# Fitting a nanobody to an AraC effector-binding domain

The surface this nanobody covers is a patchwork of helices, strands and loops, with aromatic side chains lying among acidic ones. It belongs to the target, an AraC effector-binding domain-containing protein from Bacteroides thetaiotaomicron.

Target: MAGGQFNWYFQATPVSFLSYIGNYDDYVSSIFEENSWDRLYNYALAHNLLPENVEYWGICYDDTDIIDTYKCRFYACMTIKTSIESKLTDEIKCMLLPARQYAVYIHKGSYSQLENFYKVILQNIPRGYNLDEGMILERYPNSPIDTIEAELLTEVLLPIIKLK

Starting nanobody: QVQLQESGGGLVQAGGSLRLSCAASGTIISSYAVGWYRQAPGKEREFVATITSKDSTDYADSVKGRFTISRDNAKNTVYLQMNSLKPEDTAVYYCAVASIVGPGPPYWGQGTQVTVSS

Here is the predicted structure of the unmutated complex.
């Protein structure tokens, strides 16, 4: 049982983001001088872009057919107040997370287990639907700053389309 | 800019004890999860222990009951008390400040060598 749940219609959601291109394992293991999530938050705070409820999202930009290839563009995303600009700095950009239908799966545990989790849930698309082209979204309802790895939650949203 | 400095490593006989320290600057360590990791020659870096901002702790199975992580907020420092040391505990030990959310690289210290002789 992949832990998958409800088939949601998701509303378009404005985010600011930073991107990393490369192997996902290298991204999560790499040493950076400044964490992407801290950069996004600090920028939004300094520029009055913080919404009432901040949410943190991730996007594997590569399409669903190539998740197993180790090549991935990862977008670290944070919700912001509505912005009319597509680019806030040379690096921090904005977009709307797409309004569309997703199958939602909940992972509990270390982020290092997510690659294997993807393999499982891709075999468990809800009956009556196919995996569609598009971005796979991750939402992070809790944080490693106050939550041990065994209790970390990740919501994975697979883009789906109804079968005829 | 976050900077982490480990200290307290060294050479110790099996069965002995060491206390590692991770002193932080550029951040308030009590607001973050801080962990200890280790890397033996020719092996991948592995998890040892973590303490969250709410003082919840977790340990690798190989060190449970022997190692204790703790934090002194007044000194902005995290400690790893290592008791009943074994030769297989020999490694470079790193402290790291975890990401505030989602998968992302931690901020790493430079590491401190621990060598346990038989």
């Amino acid at each position: 049982m992949a832990g998958g749940q409800f088939n949601w219609y998701f509303q378009a959601t404005p985010v600011s983001f930073l991107s990393y291109i490369g192997n996902y394992d290298d991204y999560v293991s790499s040493i950076f001088e400044e964490n992407s999530w801290d950069r996004l938050y600090n920028y939004a705070l300094a520029h009055n872009l913080l919404p009432e409820n901040v949410e943190y999202w991730g996007i594997c930009y590569d399409d669903t057919d190539i998740i197993d290839t180790y090549k991935c563009r990862f977008y670290a995303c944070m919700t912001i107040k509505t912005s009319i600009e597509s680019k806030l700095t040379d690096e921090i950009k904005c977009m709307l997370l797409p309004a569309r239908q997703y199958a939602v799966y909940i992972h509990k545990g270390s982020y290092s287990q997510l690659e294997n989790f993807y393999k499982v849930i891709l075999q468990n698309i809800p009956r009556g639907y196919n995996l569609d082209e598009g971005m796979i979204l991750e939402r992070y309802p809790n944080s490693p700053i106050d939550t041990i790895e065994a209790e970390l939650l990740t919501e994975v949203l697979l883009p789906i389309i109804k079968l005829k | 800019q976050v900077q982490l400095q480990e200290s307290g490593g060294g050479l110790v006989q099996a069965g002995g004890s060491l206390r590692l320290s991770c002193a932080a600057s550029g951040t308030i360590i009590s607001s973050y999860a801080v962990g200890w990791y280790r890397q033996a020659p020719g092996k991948e870096r592995e998890f040892v222990a973590t303490i969250t901002s709410k003082d919840s702790t977790d340990y690798a199975d190989s060190v449970k009951g022997r190692f204790t992580i703790s934090r002194d907020n007044a000194k902005n420092t995290v400690y790893l008390q290592m008791n009943s040391l074994k030769p297989e505990d020999t490694a470079v030990y790193y402290c790291a400040v975890a990401s505030i959310v989602g998968p992302g690289p931690p901020y790493w210290g430079q590491g401190t060598q621990v060598t346990v002789s038989s």

Computation, rather than experiment, supplies every structure and binding outcome here. Numbering is sequential along each chain and follows no antibody scheme.

At the start, the binder's CDR2 lies against target loop I145–I148, while CDR3 meets target aromatics such as W37, Y56 and Y140. Each variant is built on the incumbent, the best design so far, and compared with it.

## K54Q/S56Y

Is the K54Q/S56Y variant predicted to be a poorer binder than the starting design?

Result: Yes, a poorer binder. In CDR2, K54 rests against target D146 and S56 grazes target I148. The variant cannot be placed reliably, so its contacts are unknown. Removing a positive charge beside an aspartate may hurt, as may the tyrosine's bulk.

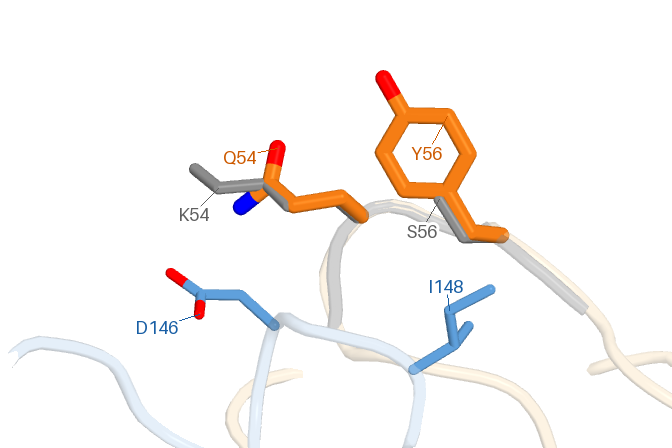
K54Q/S56Y overlaid on the incumbent's pose, with old side chains gray, new ones orange and target D146 and I148 blue. Here and below, any dashes link polar atoms that lie close in one sampled model; only those that persist from model to model count as bonds in the text.

## T52M/S99V/P105Q

Following T52M/S99V/P105Q, how does predicted binding compare with the incumbent's?

Result: It is worse. Binder T52 sits against target D146, T147 and I148, S99 hydrogen-bonds to target N35, and P105 meets target Y27, S30 and F32. Valine lacks serine's hydroxyl, but with three substitutions and no dependable structure, the cause stays open.

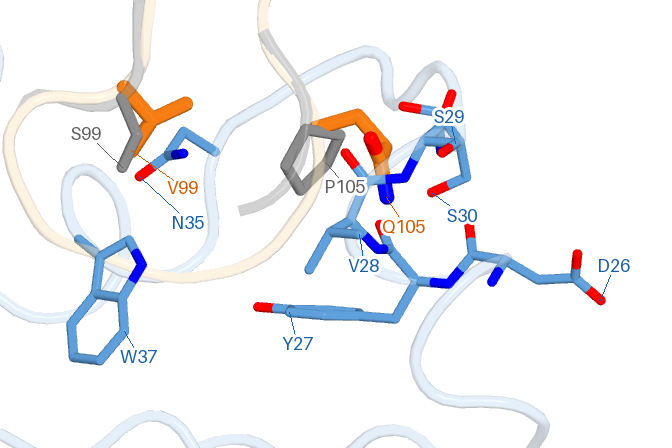
S99V and P105Q overlaid on the incumbent's pose, near target Y27, S30 and N35.

## S99T/G102F

Should S99T/G102F be considered a predicted downgrade from the incumbent?

Result: Yes, a downgrade. In CDR3, S99 bonds to target N35 and the G102 backbone to target Y111. The variant's placement is uncertain. Threonine keeps a hydroxyl, so crowding by phenylalanine seems the likelier problem, though neither substitution is isolated.

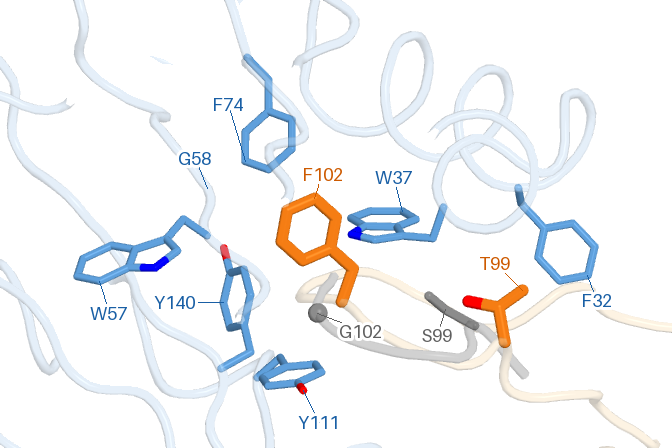
S99T/G102F with target F32, W37, Y111 and Y140.

## S53P/Y107L

Is S53P/Y107L expected to bind more poorly than the incumbent?

Result: Yes, more poorly. Binder S53 hydrogen-bonds to the backbone of target I145, while binder Y107 lies along target E33–N35 and bonds to the N35 backbone. Proline has no backbone NH and neither replacement has a hydroxyl, which may explain why no clear binding mode emerges.

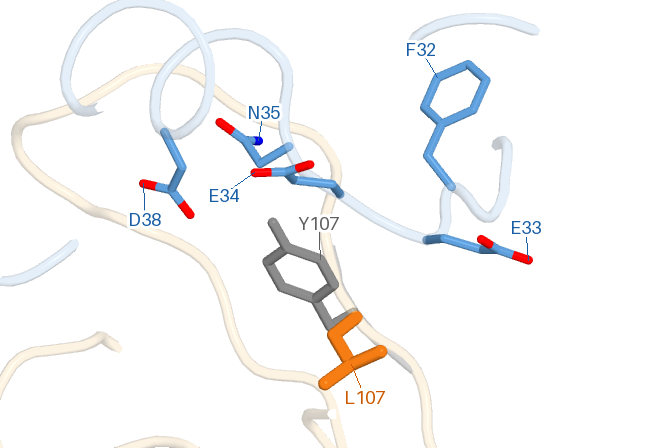
Y107L superimposed on the incumbent's pose, beside target E33, E34 and N35.

## I100V/G102N

How does modelled binding compare with the incumbent's after I100V/G102N?

Result: It is weaker. Binder I100 contacts target W37, D38 and I145, and its backbone bonds to target S143. Valine offers less hydrophobic surface, and asparagine may restrict the loop at binder position 102. The variant's model is too uncertain to distinguish these effects.

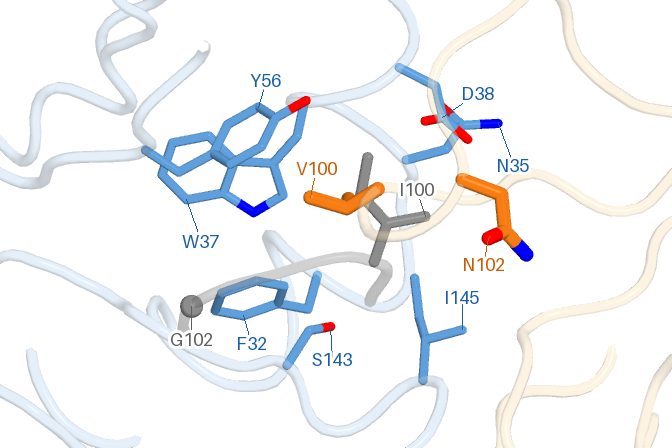
I100V/G102N with target W37, D38, S143 and I145.

## G102I/P103V/Y107G

Do the predictions make G102I/P103V/Y107G a downgrade?

Result: Yes, it falls below the incumbent. Binder P103 nestles among target Y24, F74, Y111 and Y140. Replacing a glycine–proline pair with branched residues probably reshapes CDR3, while Y107G removes the ring lying along target E33–N35. No trustworthy pose shows which matters more.

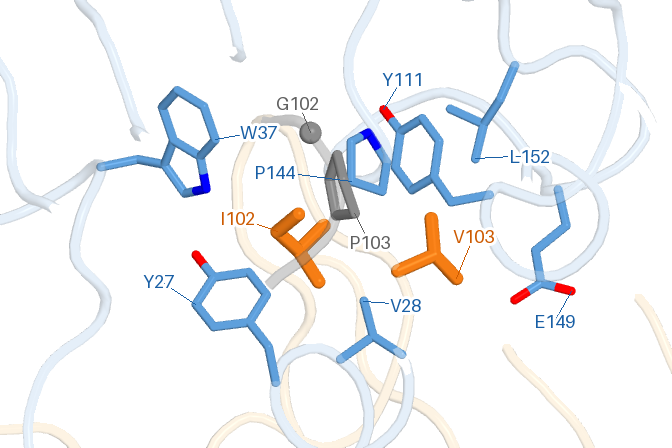
G102I and P103V laid onto the incumbent's pose, near target W37, Y111 and P144.

## A33I/I100Y/Y107L

Is A33I/I100Y/Y107L computed to be a poorer binder than the incumbent?

Result: Yes, a poorer one. A33 in CDR1 and I100 in CDR3 both touch target I145, and larger residues may not fit there. Y107L also removes a side chain able to hydrogen-bond to target N35. The new contacts cannot be determined.

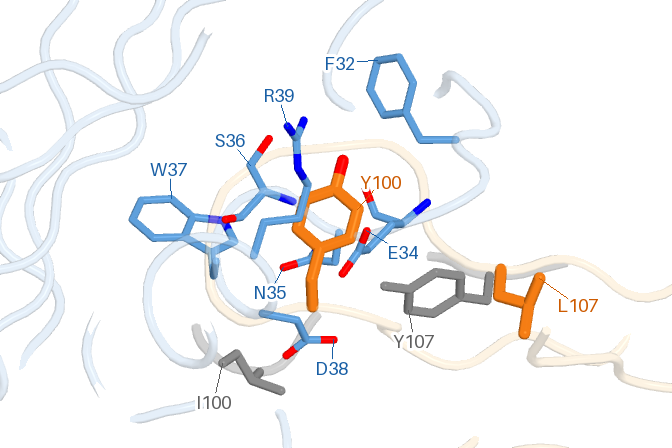
I100Y and Y107L overlaid on the incumbent's pose, near target N35, W37 and D38.

## G102L/G104A

With G102L/G104A, how is the binder expected to fare against the incumbent?

Result: It is expected to bind worse. Binder G102 bonds to target Y111 through its backbone, and G104 only brushes target Y27 and W37. The variant finds no convincing position, perhaps because CDR3 needs the backbone freedom or small size of glycine.

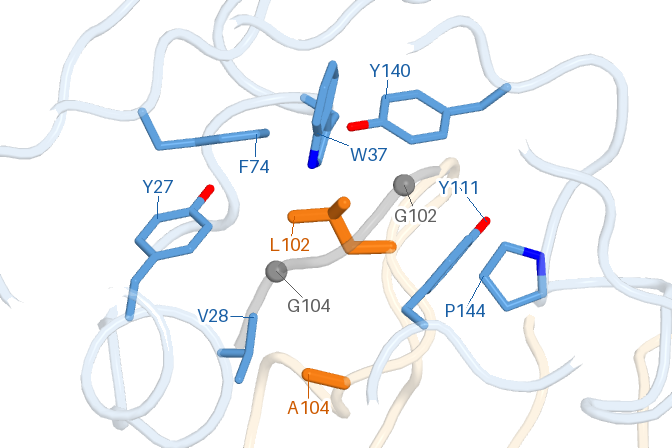
G102L/G104A set on the incumbent's pose, with target Y27, W37 and Y111.

## I100V/G104A/P105L

Should I100V/G104A/P105L count as a modelled downgrade from the incumbent?

Result: Yes, a downgrade. These CDR3 substitutions shorten a side chain against target W37, stiffen a glycine position and replace the proline beside target Y27 and F32. The loop may change shape, but its arrangement on the target is unresolved.

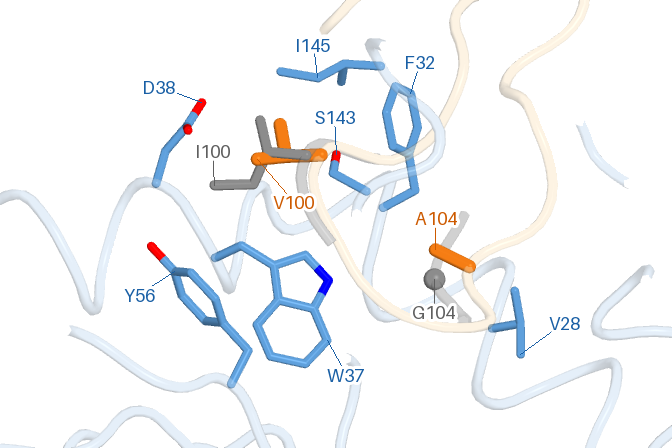
I100V and G104A with target F32, W37, D38 and I145.

## D58L

Is the D58L variant a poorer predicted binder than the incumbent?

Result: Yes, poorer. D58 in CDR2 only skims target I148, yet with leucine there the binder cannot be positioned with confidence. That marginal contact does not explain the loss.

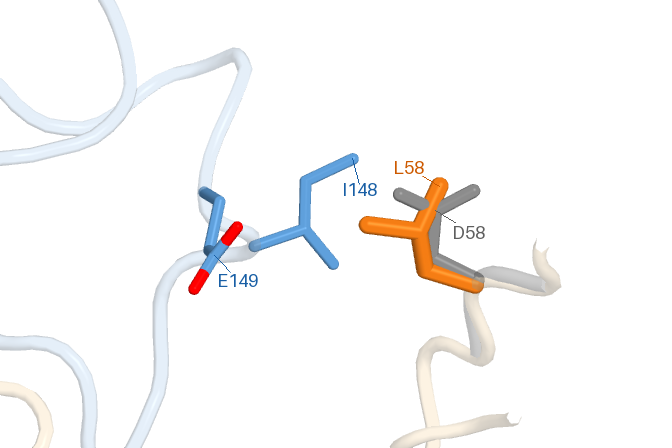
D58L overlaid on the incumbent's pose, beside target I148 and E149.

## A33S/G102L

Following A33S/G102L, how does computed binding compare with the incumbent's?

Result: It is worse, and the starting design remains the incumbent. A33S puts a polar group beside hydrophobic target I145, and G102L adds bulk where the binder's backbone meets target Y111. The pose is unreliable, although replacing G102 is by now a recurring feature of losing variants.

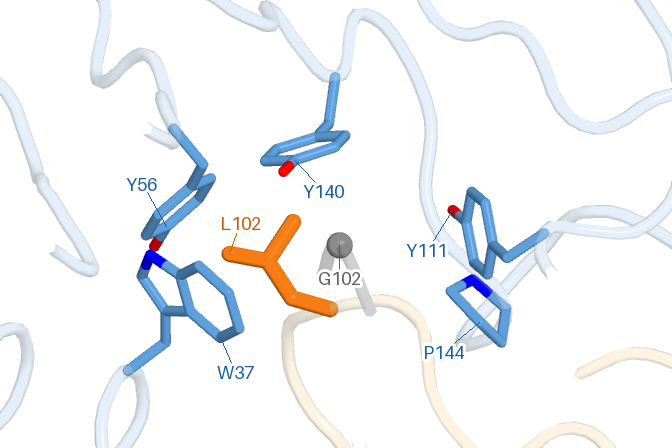
G102L among target W37, Y56, Y111 and Y140.

## Y32D/A98P/P103L

Is Y32D/A98P/P103L a predicted downgrade from the incumbent?

Result: No, a large upgrade, and it becomes the incumbent. Binder A98 hardly reaches target P144, whereas P98 sits against both P144 and I145. Binder L103 trades the proline's contacts with target Y24, F74 and Y111 for W37 and Y56, keeps Y140, and adds a backbone hydrogen bond to N35. In CDR1, Y32 has only glancing contacts with target D38 and I145, and D32 has no lasting ones.

Nearby, binder S99 and the I100 backbone gain hydrogen bonds to target D38, though I100 loses its hold on target W37, S143 and I145. CDR3 plausibly settles into a better fit on the nonpolar surface, but no single substitution can take the credit.

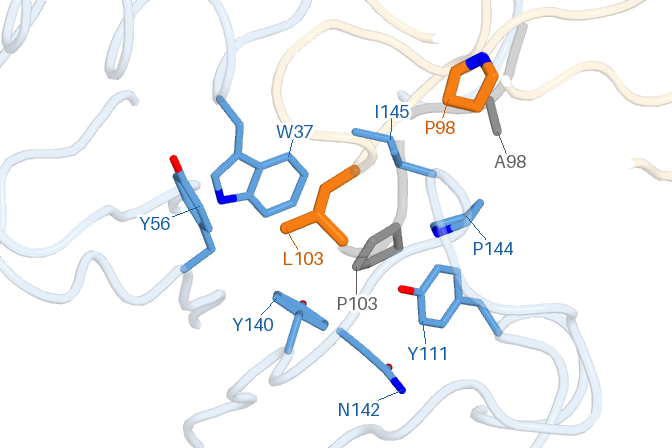
A98P and P103L with target W37, Y56, Y140, P144 and I145, the old binder laid onto the new pose.

## S99R/P106K

Is S99R/P106K modelled as a poorer binder than the incumbent?

Result: No, a better binder, and both substitutions carry forward. Binder R99 gives up the serine's bond to target D38, stays against N35, and reaches the backbone of target S30 and E33. Binder K106, replacing a proline with no consistent contact, lies against target E34 and forms a salt bridge with D38. Long, positive side chains seem to suit this acidic stretch.

The pose also shifts. Binder I100 gains target Y56 and recovers S143 and I145, while binder K54 loses a salt bridge to target D146 and binder V101 loses contact with target D38 and Y41.

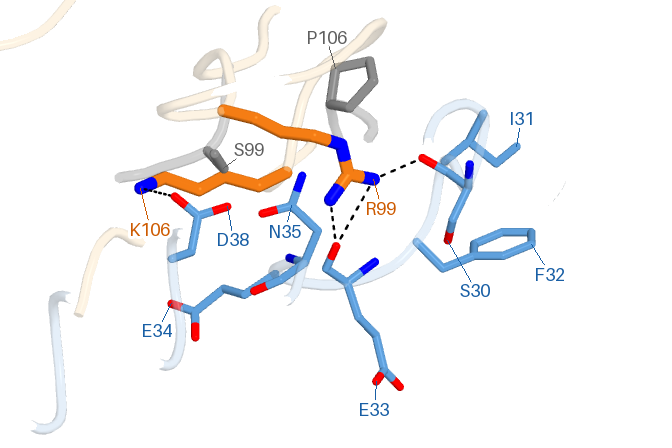
S99R/P106K with target S30, E33, E34, N35 and D38.

## V101E/P105M

After V101E/P105M, how does predicted binding compare with the incumbent's?

Result: It is far worse. Binder V101 is surrounded by target W37, Y56, Y111 and Y140, whereas P105 just grazes target S30 and I31. Burying a charge among aromatic rings is the likelier cause, though the variant has no credible pose and methionine may contribute.

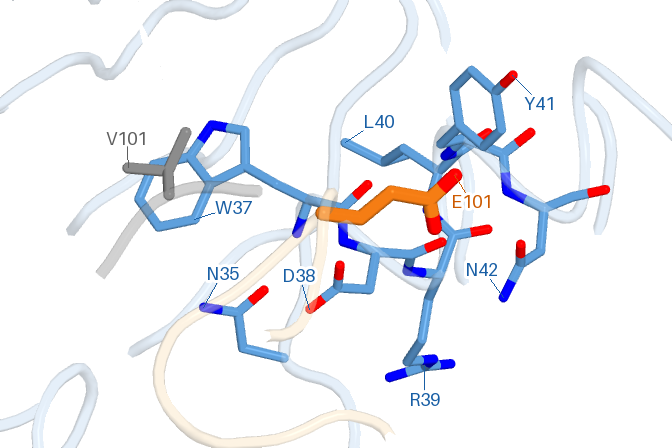
V101E superimposed on the incumbent's pose, near target N35, W37, D38 and Y41.

## P105A

Should P105A be considered a computed downgrade from the incumbent?

Result: No, an upgrade, and it is kept. The proline lightly touches target S30 and I31, and alanine makes no persistent contact. Binder R99 gains a hydrogen bond to target N35 as the V101 backbone loses one. The benefit appears indirect, perhaps because alanine relaxes the CDR3 backbone without adding bulk.

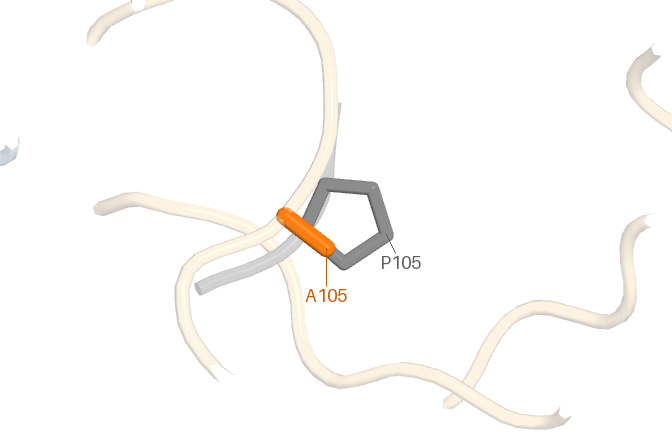
P105A, with no target residue close enough to be drawn.

## D32F/S56F/P98I

Is D32F/S56F/P98I expected to be a poorer binder than the incumbent?

Result: Yes, far poorer. Binder D32 and S56 scarcely reach target I145 and I148, respectively, while P98 fits against target P144 and I145. The new rings may crowd this target loop, or CDR3 may miss proline's rigidity. Without a reliable complex, both remain possible.

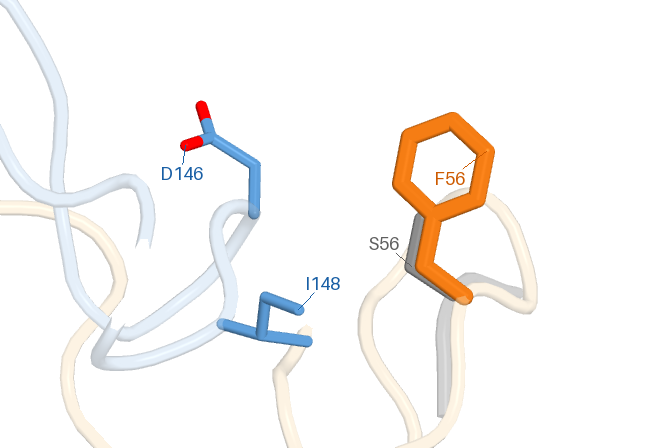
S56F laid onto the incumbent's pose, beside target D146 and I148.

## G102F

Following G102F, how does modelled binding compare with the incumbent's?

Result: It is much worse. Binder G102 now makes only faint contact with target F32, Y111 and P144, yet replacing it alone leaves no well-defined pose. Glycine probably permits a turn or close approach that a large side chain prevents, consistent with every earlier substitution here.

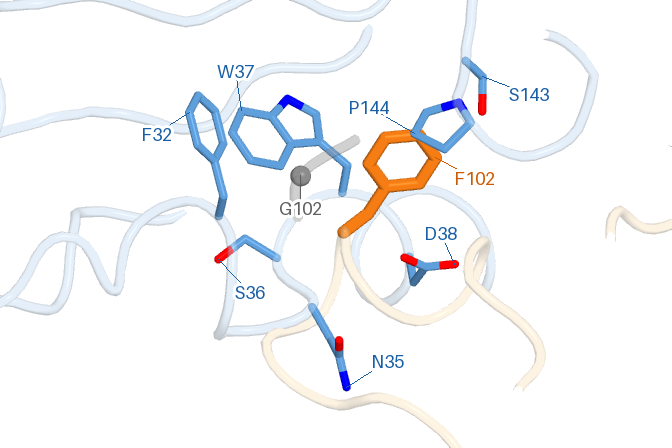
G102F overlaid on the incumbent's pose, near target F32, W37 and P144.

## I100R/K106R

Does I100R/K106R amount to a predicted downgrade from the incumbent?

Result: Yes, a downgrade. Binder R100 keeps the backbone bonds to target D38 and S143 and gains a salt bridge with D38, but lacks isoleucine's contact with target W37. Binder R106 still touches target D38 without lysine's salt bridge.

Binder P98 also loses target I145, R99 its bond to target N35, and V101 its contact with target Y111, although V101 regains a backbone bond to N35. The salt bridge seems merely to move, at the expense of hydrophobic contact.

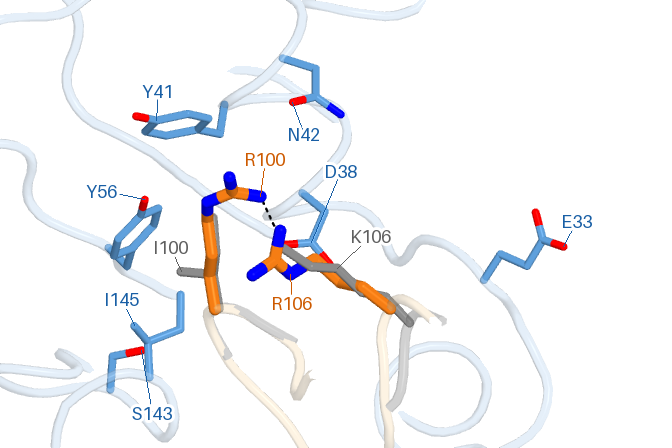
I100R/K106R with target D38, Y41, Y56, S143 and I145.

## Y32D/A98P/S99R/P103L/P105A/P106K

The best design overall carries these substitutions. Its interface is confidently modelled, and it is predicted to bind far better than the start.

Final nanobody: QVQLQESGGGLVQAGGSLRLSCAASGTIISSDAVGWYRQAPGKEREFVATITSKDSTDYADSVKGRFTISRDNAKNTVYLQMNSLKPEDTAVYYCAVPRIVGLGAKYWGQGTQVTVSS

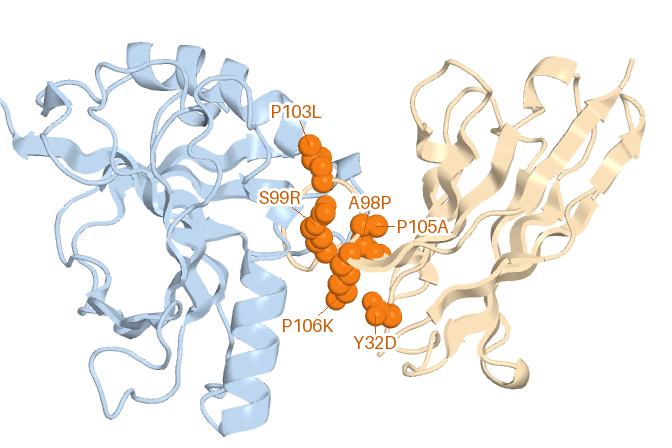
The final complex, with the target pale blue, the binder pale orange and side chains that differ from the start as orange spheres.

## What this target wants from a binder

The predictions favor a hydrophobic CDR3 tip on the target's aromatic patch. Binder V101 meets target F32, W37, Y56, Y111 and Y140, with L103 also against target Y111. Binder I100 covers target W37, Y41 and Y56 while its backbone bonds to target D38 and S143.

Around this core they favor long, positive side chains: binder R99 hydrogen-bonding to target N35 and the F32 and E33 backbone, and binder K106 pairing with target D38. The target's P144–I148 loop is held by compact binder residues P98, A33, T52 and S53, the last through hydrogen bonds to the I145 backbone, with K54 and D58 alongside.

Positions with little contact matter too. Single substitutions in the binder favor glycine over phenylalanine at 102, alanine over proline at 105 and aspartate over leucine at 58. The predictions argue against bulk at 102 and, less certainly because the substitutions come in groups, against charge at 100 or 101, aromatic rings at 56 and replacing P98.